Client: My target is a UrcA family protein from Hyphomonadaceae, and the site covers several strands and their neighboring loops.

Target sequence: MMFRFAALFAATALAAMPAAASTLFTAELQTPVEETTRIAAYDAIWICEADTCEAVLNRRTATVRVCKRVVEELGPINAFGTTSDPLTEDEITECNASLN

Starting antibody Fv: VH: EVQLVESGGGLVQPGGSLRLSCAASGFTFSDFYMNWVRQAPGKGLEWVGEIENKDNDYTTHYAESVKGRFTISRDDSKNSLYLQMNSLKTEDTAVYYCARDGFYYDGNGRLKDYTDPWGQGTTVTVSS VL: DIVMTQTPLSLSVTPGQPASISCKSSQSFGSPISALFFNWVLQKPGQSPQRLIYEASNRSSGVPDRFSGSGSGTDFTLKISRVEAEDVGVYYCMQILDFPTFGQGTKLEIK

Predicted structure:
């Protein structure tokens, strides 16, 4: 079984999203996961390993609003965005504030 | 069957304008980002620009070589992509292709690749 | 912009012999999910480009199994185990991790 089928496809029909996706986003967790974990957030499937989560989202840019939606499922983060469009330190603080 | 068909190419003088069209079929056009890619005679492939989908307000992006001169638009009700080319230069001579870009989550949460097919292209010649 | 650098830019191959094309990116495709964003495209003479390999290593429908893609990080390779006359054309690596960019192309010819 390829890695993609064996480790990453525990998702249910609930995780199915009939949406297009274009851009790789990353998030750095404050609290690492103990094993590879799949989390549905923002109409995408986030694959988390250690402190790093990745998903393909249907947008080019990272915003605090998107980040707030994602951290509802992932928990608090230290970094969020794309390679070309990461959130700033102040934006990360604002994103995590929604968890209080 | 997914198809992309470009049209509207032709011969135009420098400084002129031309409007290209791309007719899409066989997929949910409104879900995808769409791109223009060009190929000058005897040269490689060059990305021209991209238009995002409706959920991202049809935001457009352009290569520096065409910024300010080219405008990408789409009409989702007609499954059509457009390229308005103004202030044409001889270096804009190329075959122009439309292409979709991206992925789609299937019913099992798996990400499927939708970076095929390419259209057949339409030729633009900018010559005095 | 992500710069894709192909080597060699030209190959002349005796039929039946192997061929190999290298592509290096200016940004790492570090994790397995980022490999989704790496493709090989073939343009046969007089034709439009067509996808050959997607997700770094998966052959598109109708592509013979003598074609294989591999690689990770910044380094990707396309191999043809036994070149045939129908394989002539220009091979491009392509990334869609950001706005699409292409390698310079490798022209494959038969000796």
């Amino acid at each position: 079984m390829m890695f993609r089928f064996a480790a990453l496809f525990a998702a249910t029909a609930l995780a199915a999203m009939p949406a297009a996706a274009s851009t790789l986003f990353t998030a750095e967790l404050q609290t690492p996961v103990e094993e590879t974990t799949r989390i549905a957030a923002y109409d995408a499937i986030w694959i988390c390993e250690a402190d790093t989560c990745e998903a393909v989202l249907n947008r080019r840019t990272a915003t605090v609003r998107v980040c707030k939606r994602v951290v509802e499922e992932l928990g608090p983060i230290n970094a969020f965005g794309t390679t070309s469009d990461p959130l700033t330190e102040d934006e990360i603080t604002e994103c995590n504030a929604s968890l209080n | 069957e997914v198809q992309l068909v470009e049209s509207g190419g032709g011969l135009v003088q420098p400084g002129g304008s031309l409007r290209l069209s791309c007719a899409a079929s066989g997929f949910t056009f409104s879900d995808f980002y769409m791109n223009w890619v060009r190929q000058a005679p005897g040269k490689g492939l060059e990305w021209v620009g991209e238009i995002e989908n409706k959920d991202n307000d049809y935001t457009t992006h352009y290569a520096e070589s065409v910024k300010g001169r080219f405008t990408i638009s789409r009409d989702d009700s007609k499954n059509s992509l457009y390229l308005q080319m103004n202030s044409l230069k001889t270096e804009d001579t190329a075959v122009y292709y439309c292409a979709r870009d991206g992925f789609y989550y299937d019913g099992n949460g798996r990400l499927k690749d939708y970076t095929d097919p390419w259209g057949q292209g339409t030729t633009v010649t900018v010559s005095s | 912009d992500i710069v894709m650098t192909q080597t060699p830019l030209s190959l002349s191959v005796t039929p039946g012999q192997p061929a190999s094309i290298s592509c290096k990116s200016s940004q790492s495709f570090g994790s397995p999910i980022s490999a989704l964003f790496f493709n090989w495209v073939l343009q046969k003479p007089g034709q439009s480009p067509q996808r050959l390999i997607y997700e770094a290593s998966n052959r598109s429908s109708g592509v013979p199994d003598r074609f294989s893609g591999s690689g990770s990080g910044t380094d990707f390779t396309l191999k043809i185990s036994r070149v045939e006359a129908e394989d002539v054309g220009v091979y491009y690596c392509m990334q869609i991790l950001d706005f699409p960019t292409f390698g310079q192309g490798t022209k494959l010819e038969i000796k």

Consultant: All the structures and binding effects I describe are computed, not measured. HC and LC mark the binder's heavy and light chains, each numbered sequentially; residues without either label belong to the target. The parent sequence is the best design so far.

Client: What happens with HC E52->W + HC F103->Y?

Consultant: HC E52 rests against R60, while HC F103 touches A21 and shares a backbone hydrogen bond with it. Predicted affinity falls sharply. No reliable pose emerges, so neither mutation can be singled out, and the parent sequence stays.

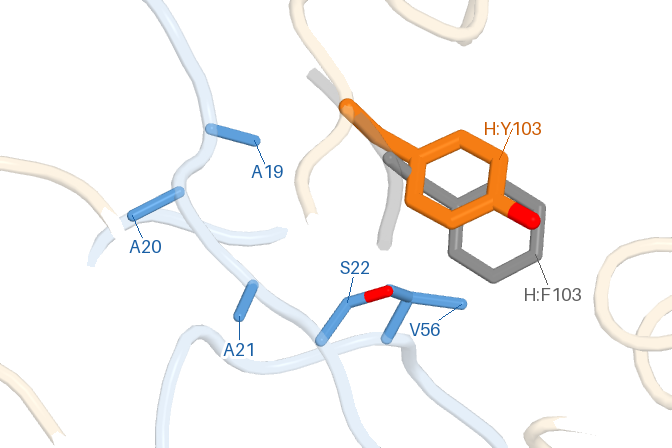
HC F103->Y near A20, A21 and V56, with the old side chain gray, the new one orange and target residues blue. In every panel, a dashed line is a polar contact in that particular model; only those that persist from model to model count as bonds in the text.

Client: And HC F103->S + HC R110->K?

Consultant: HC F103 pairs with A21, whereas HC R110 has no steady partner. The calculation strongly disfavors this variant and cannot place it with confidence. Losing the ring seems a likelier cause than exchanging two positive residues, though the mutations come together.

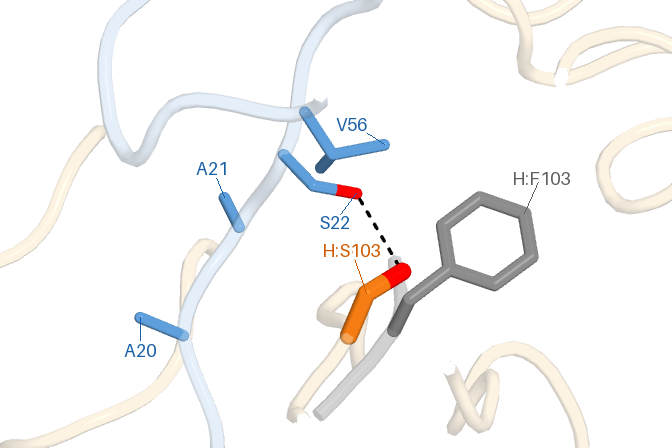
HC F103->S beside A21 and V56.

Client: What about HC R110->V + LC D98->S?

Consultant: HC R110 makes no lasting contact, and LC D98 only grazes R60 and S84. Predicted affinity is about the same, so neither mutation is kept. Valine also finds no partner and serine grazes the same residues, suggesting that little depends on them in this pose.

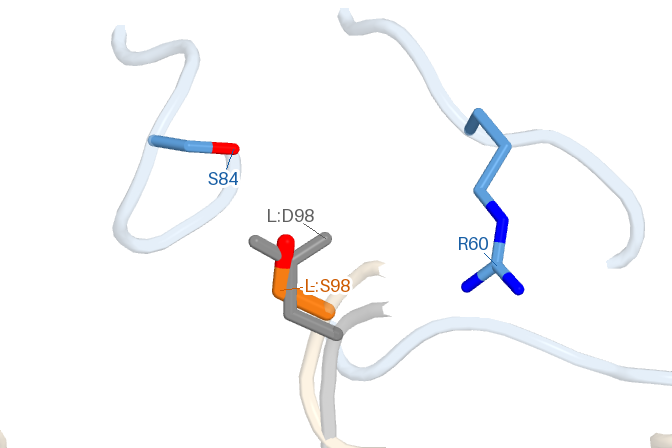
LC D98->S beside R60 and S84.

Client: How does HC Y105->F + HC G107->S fare?

Consultant: HC Y105 lies against A21, A44 and I45 and hydrogen-bonds to the backbones of A19 and V56; HC G107 brushes A16. The pair is disfavored by the calculation. Its pose is uncertain, but removing the tyrosine hydroxyl or restricting a flexible glycine could each unsettle the loop.

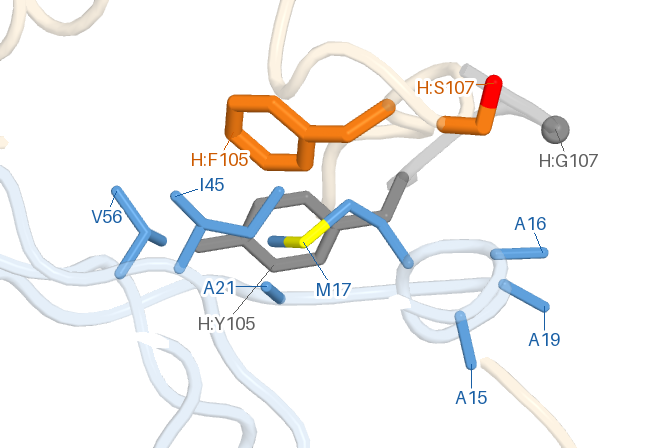
HC Y105->F + HC G107->S with A16, A21, I45 and V56.

Client: What does HC Y104->K + LC S31->A do?

Consultant: HC Y104 covers P18, A19 and A20, and LC S31 hydrogen-bonds to E54. Predicted affinity rises, and this becomes the parent sequence. The lysine touches only A20, and the alanine rests against E54. The binder shifts: HC D31 gains contact with A19 and a backbone hydrogen bond with A20, HC D55 bonds to N58, and HC F103 loses its packing against A21. Replacing the broad ring with a flexible chain may permit this seating, but either mutation could be responsible.

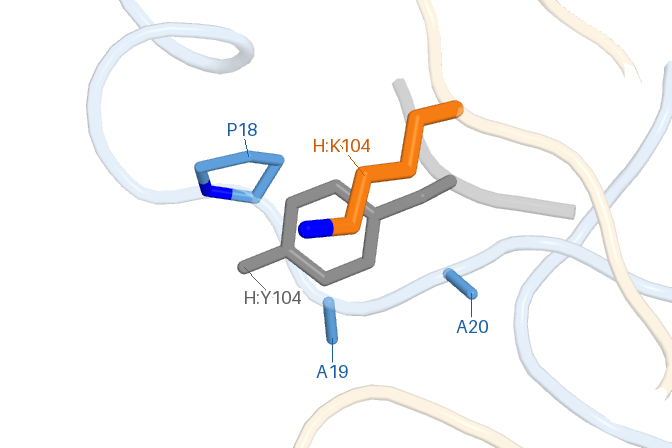
HC Y104->K alongside P18, A19 and A20.

Client: And HC F103->G alone?

Consultant: HC F103 now holds A21 just through a backbone hydrogen bond. There is a large fall in predicted affinity, with no dependable pose. Glycine could make that bond too, so the ring probably helps hold HC CDR3 in shape.

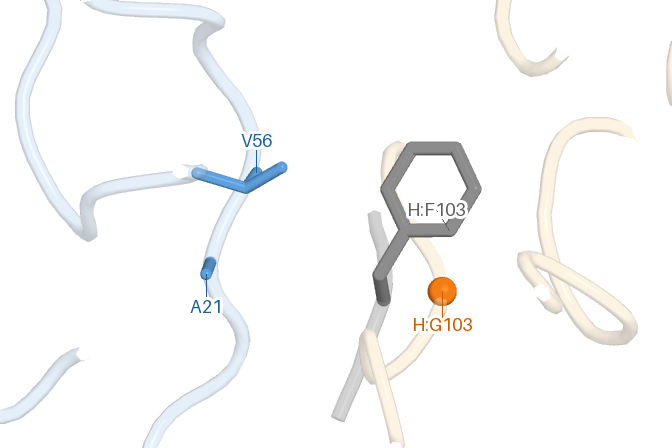
HC F103->G laid onto the parent sequence's pose, near A21 and V56.

Client: What comes of HC Y33->W + LC P32->I?

Consultant: HC Y33 contacts S22 and R60 and bonds to the R59 backbone; LC P32 touches E54. The calculation favors this variant, and both mutations enter the parent sequence. Tryptophan spreads across S22, N58, R59 and R60 and hydrogen-bonds to N58. Isoleucine reaches I47, E49, T52 and E54. Elsewhere, LC D98 gains a salt bridge to R60, while HC E52 leaves R60 and HC D55 loses its bond to N58. Broader packing at both positions plausibly explains the gain, since even charged residues offer nonpolar stems to lean on.

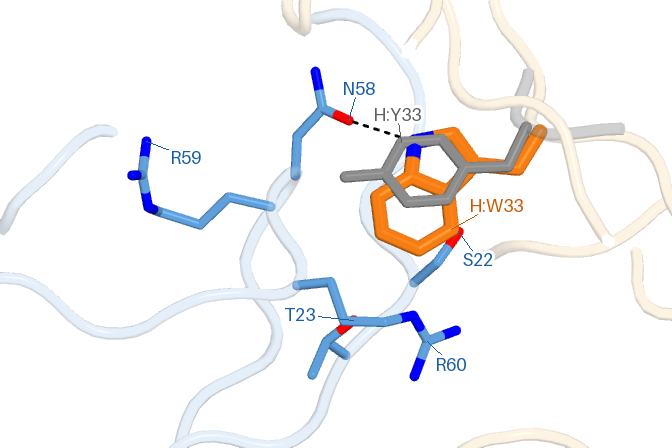
HC Y33->W among S22, N58, R59 and R60.

Client: How about HC E50->D + LC F99->D?

Consultant: Both original residues lie against R60, and HC E50 forms a salt bridge with it. Predicted affinity falls steeply. Both aspartates form salt bridges to R60, but the pose moves, losing the LC D98 bridge, the HC Y105 bond to V56 and the LC Q27 contact with T83. Extra charge apparently cannot replace packing around this arginine, and the clustered acids may repel each other.

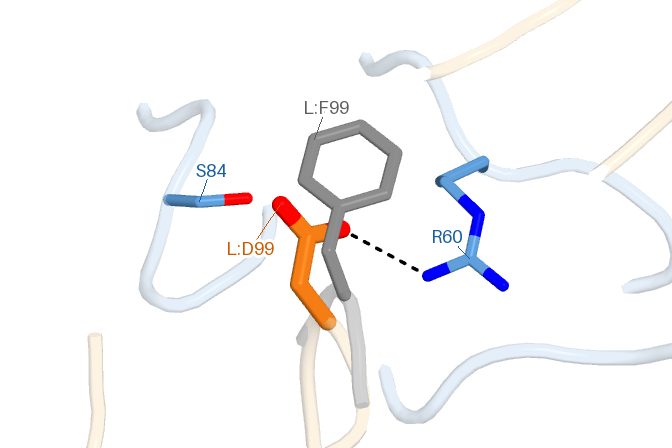
LC F99->D next to R60 and S84.

Client: What is the effect of HC R110->N?

Consultant: HC R110 now just skims R38. The mutation is favored by the calculation and joins the parent sequence. Asparagine also only skims R38, so contacts do not explain the gain. Relief of charge repulsion is conceivable, but valine removed the charge too, without benefit, in an earlier paired variant. An effect on loop shape is another possibility.

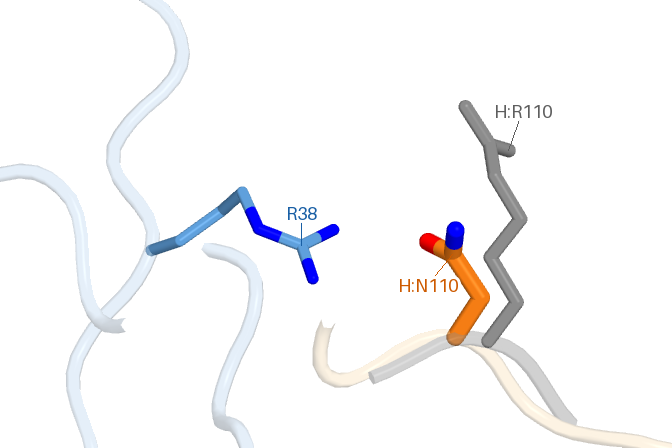
HC R110->N near R38.

Client: And HC D101->N + HC G107->L?

Consultant: Here HC D101 is in marginal contact with S22, as HC G107 is with F5. Predicted affinity hardly moves, and the parent sequence stands. Asparagine still grazes S22 and leucine brushes A10 and M17, so neither appears to add useful contact.

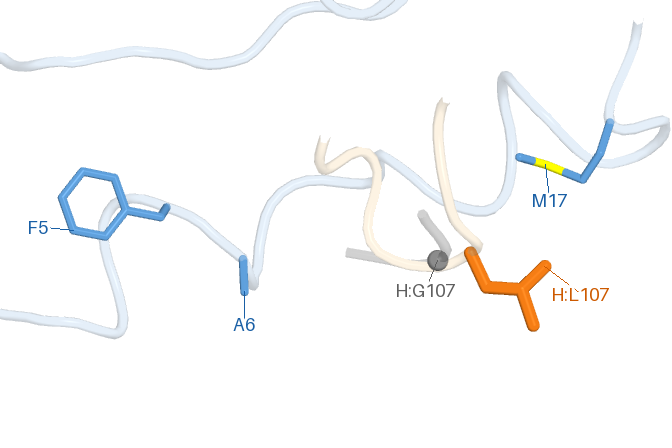
HC G107->L with F5, A6 and M17.

Client: What happens with HC D106->L + LC I32->Y?

Consultant: HC D106 has no stable partner, while LC I32 sits against I47, E49, T52 and E54. Predicted affinity falls. Leucine finds no partner either. Tyrosine touches I47 and E49 and hydrogen-bonds to T36, E49 and, through its backbone, E54, but no longer packs against T52 or E54. The new bonds may not repay that loss, or removing the aspartate may disturb HC CDR3.

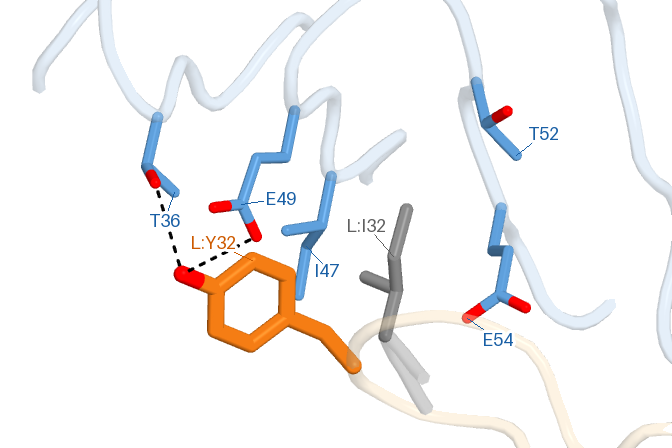
LC I32->Y among T36, I47, E49, T52 and E54.

Client: How does HC F103->S + LC G30->L compare?

Consultant: HC F103 has its backbone bond with A21, and LC G30 scarcely reaches E54. This variant is heavily disfavored by the calculation. Serine keeps the bond and leucine meets E54. Some contacts form elsewhere, but HC N108 loses R38 and LC I32 loses T52. Given the glycine result at HC position 103, I suspect the missing ring.

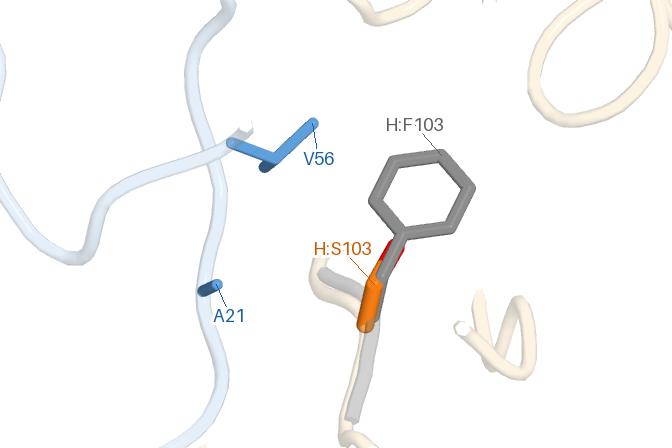
HC F103->S near A21 and V56.

Client: What about HC D31->Y + HC G102->Y?

Consultant: HC D31 touches A19 and pairs with the A20 backbone; HC G102 lightly borders A20, A21 and S22. Predicted affinity drops a long way. HC Y102 now presses on A20, HC Y31 loses the backbone bond, and HC F32 and HC K104 lose their contacts with A20. A ring in place of glycine may crowd those neighbors out.

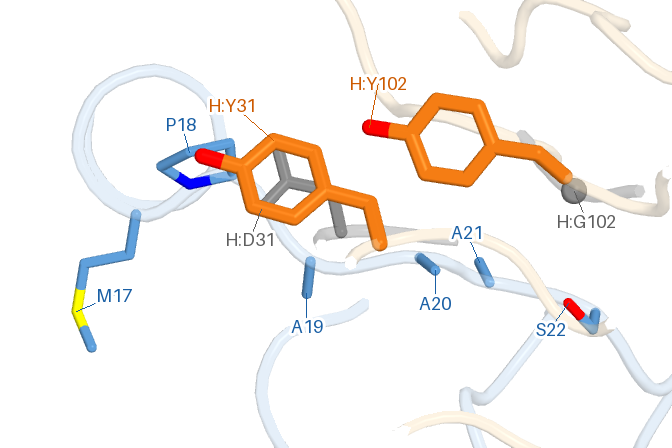
HC D31->Y + HC G102->Y along M17 through S22.

Client: And HC K104->F?

Consultant: HC K104 leans on A20. The calculation disfavors the change. Phenylalanine covers P18, A19 and A20, as the original tyrosine did, while LC S34 loses its backbone bond to E54. A ring here may gain local contact at the expense of the overall fit.

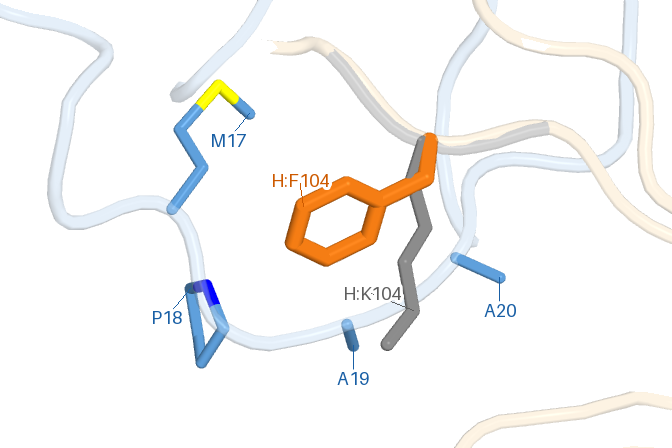
HC K104->F beside P18, A19 and A20.

Client: What does HC F32->H + HC K104->Y give?

Consultant: Both existing side chains rest on A20. The fall in predicted affinity is large. Histidine only grazes A20, and tyrosine P18. Although other bonds form, HC D31 lets go of A19 and A20, and HC Y105 loses its bond to V56. Either mutation could be loosening the hold on this alanine-rich stretch.

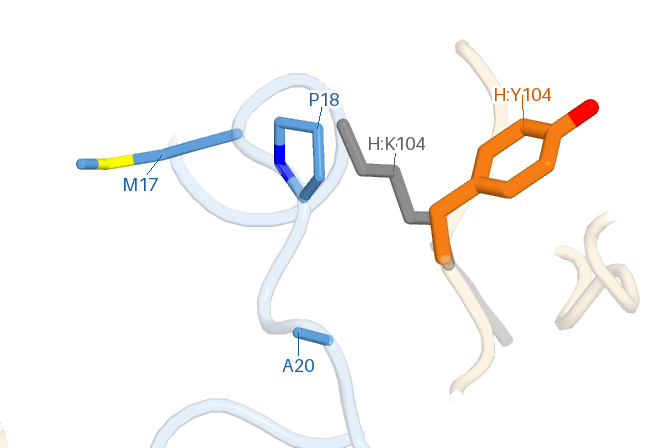
HC K104->Y with M17, P18 and A20.

Client: What about HC F103->S by itself?

Consultant: HC F103 makes the backbone bond with A21. Serine is strongly disfavored by the calculation, even though that bond survives. Target contacts do not account for this, which fits the idea that phenylalanine supports the binder's own loop.

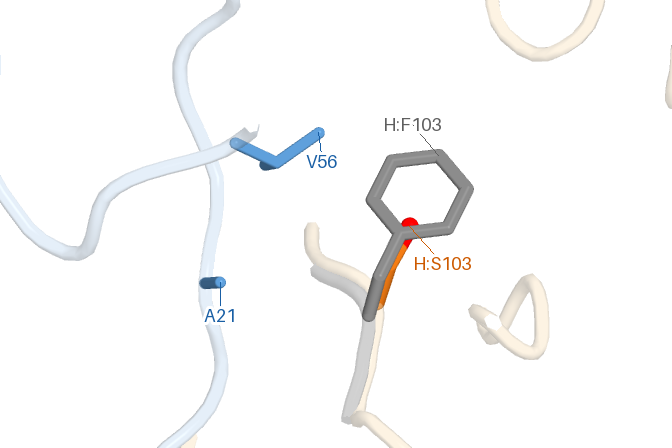
HC F103->S shown with A21 and V56.

Client: And HC D31->Y by itself?

Consultant: HC D31 contacts A19 and bonds to the A20 backbone. Predicted affinity is essentially unchanged, so the mutation is not kept. Tyrosine preserves that bond and rests on P18. HC K104 gains bonds to the M17 and P18 backbones, perhaps offsetting bonds lost from HC Y105 to V56 and HC N108 to R38. This points to HC G102->Y, alone or in combination, as the problem in the earlier pair.

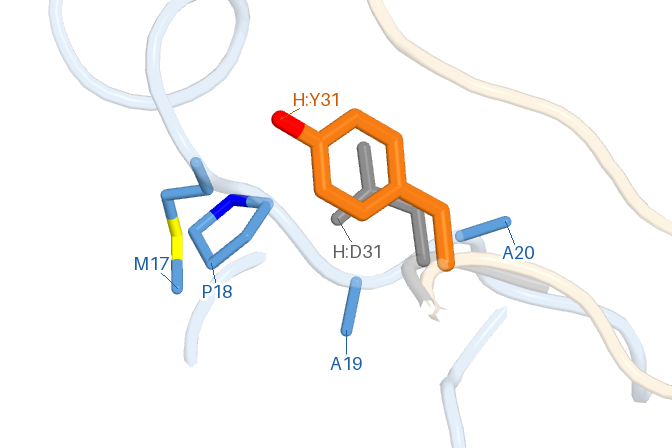
HC D31->Y near P18, A19 and A20.

Client: Which design comes out best overall?

Consultant: It carries HC Y33->W + HC Y104->K + HC R110->N + LC S31->A + LC P32->I. Its predicted affinity is far above that of the start, and its interface is modelled with confidence.

Final sequence: VH: EVQLVESGGGLVQPGGSLRLSCAASGFTFSDFWMNWVRQAPGKGLEWVGEIENKDNDYTTHYAESVKGRFTISRDDSKNSLYLQMNSLKTEDTAVYYCARDGFKYDGNGNLKDYTDPWGQGTTVTVSS VL: DIVMTQTPLSLSVTPGQPASISCKSSQSFGAIISALFFNWVLQKPGQSPQRLIYEASNRSSGVPDRFSGSGSGTDFTLKISRVEAEDVGVYYCMQILDFPTFGQGTKLEIK

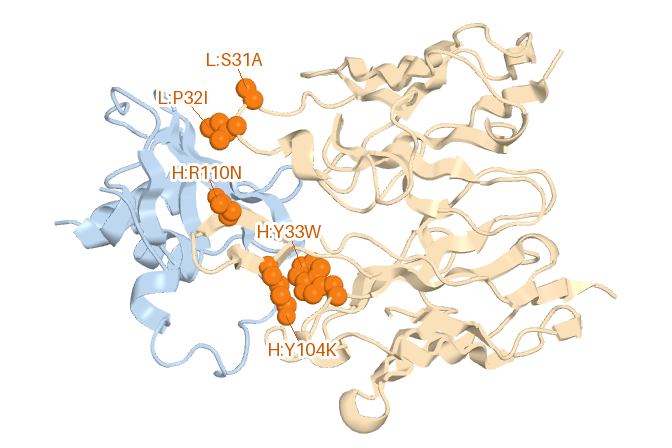
The final complex, with the target pale blue, the binder pale orange and side chains that differ from the start as orange spheres.

Client: So what does this target want from a binder?

Consultant: Around N58 to R60, the predictions favor aromatic packing combined with polar partners: HC W33 and LC F99 against R60, salt bridges from HC E50 and LC D98, and hydrogen bonds to N58 from HC N53 and HC N56. On the strands, they favor nonpolar contact, with LC I32 by I47 and T52, and LC I33, LC F37, LC L97 and HC L111 over the patch around L24 and V56. HC Y105 adds a ring against A44 and I45 and a hydrogen bond to V56. Evidence for these positions comes from modelled contacts or paired mutations.

Along A19 to A21, the predictions favor backbone pairing through HC positions 31 and 103, with aspartate or tyrosine tolerated at the former. Single mutations support phenylalanine at HC 103, lysine over phenylalanine at HC 104 and, near R38, asparagine over arginine at HC 110. The calculation argues against small residues at HC 103 and, less directly, against bulk at HC 102 or trading the packing around R60 for more negative charge.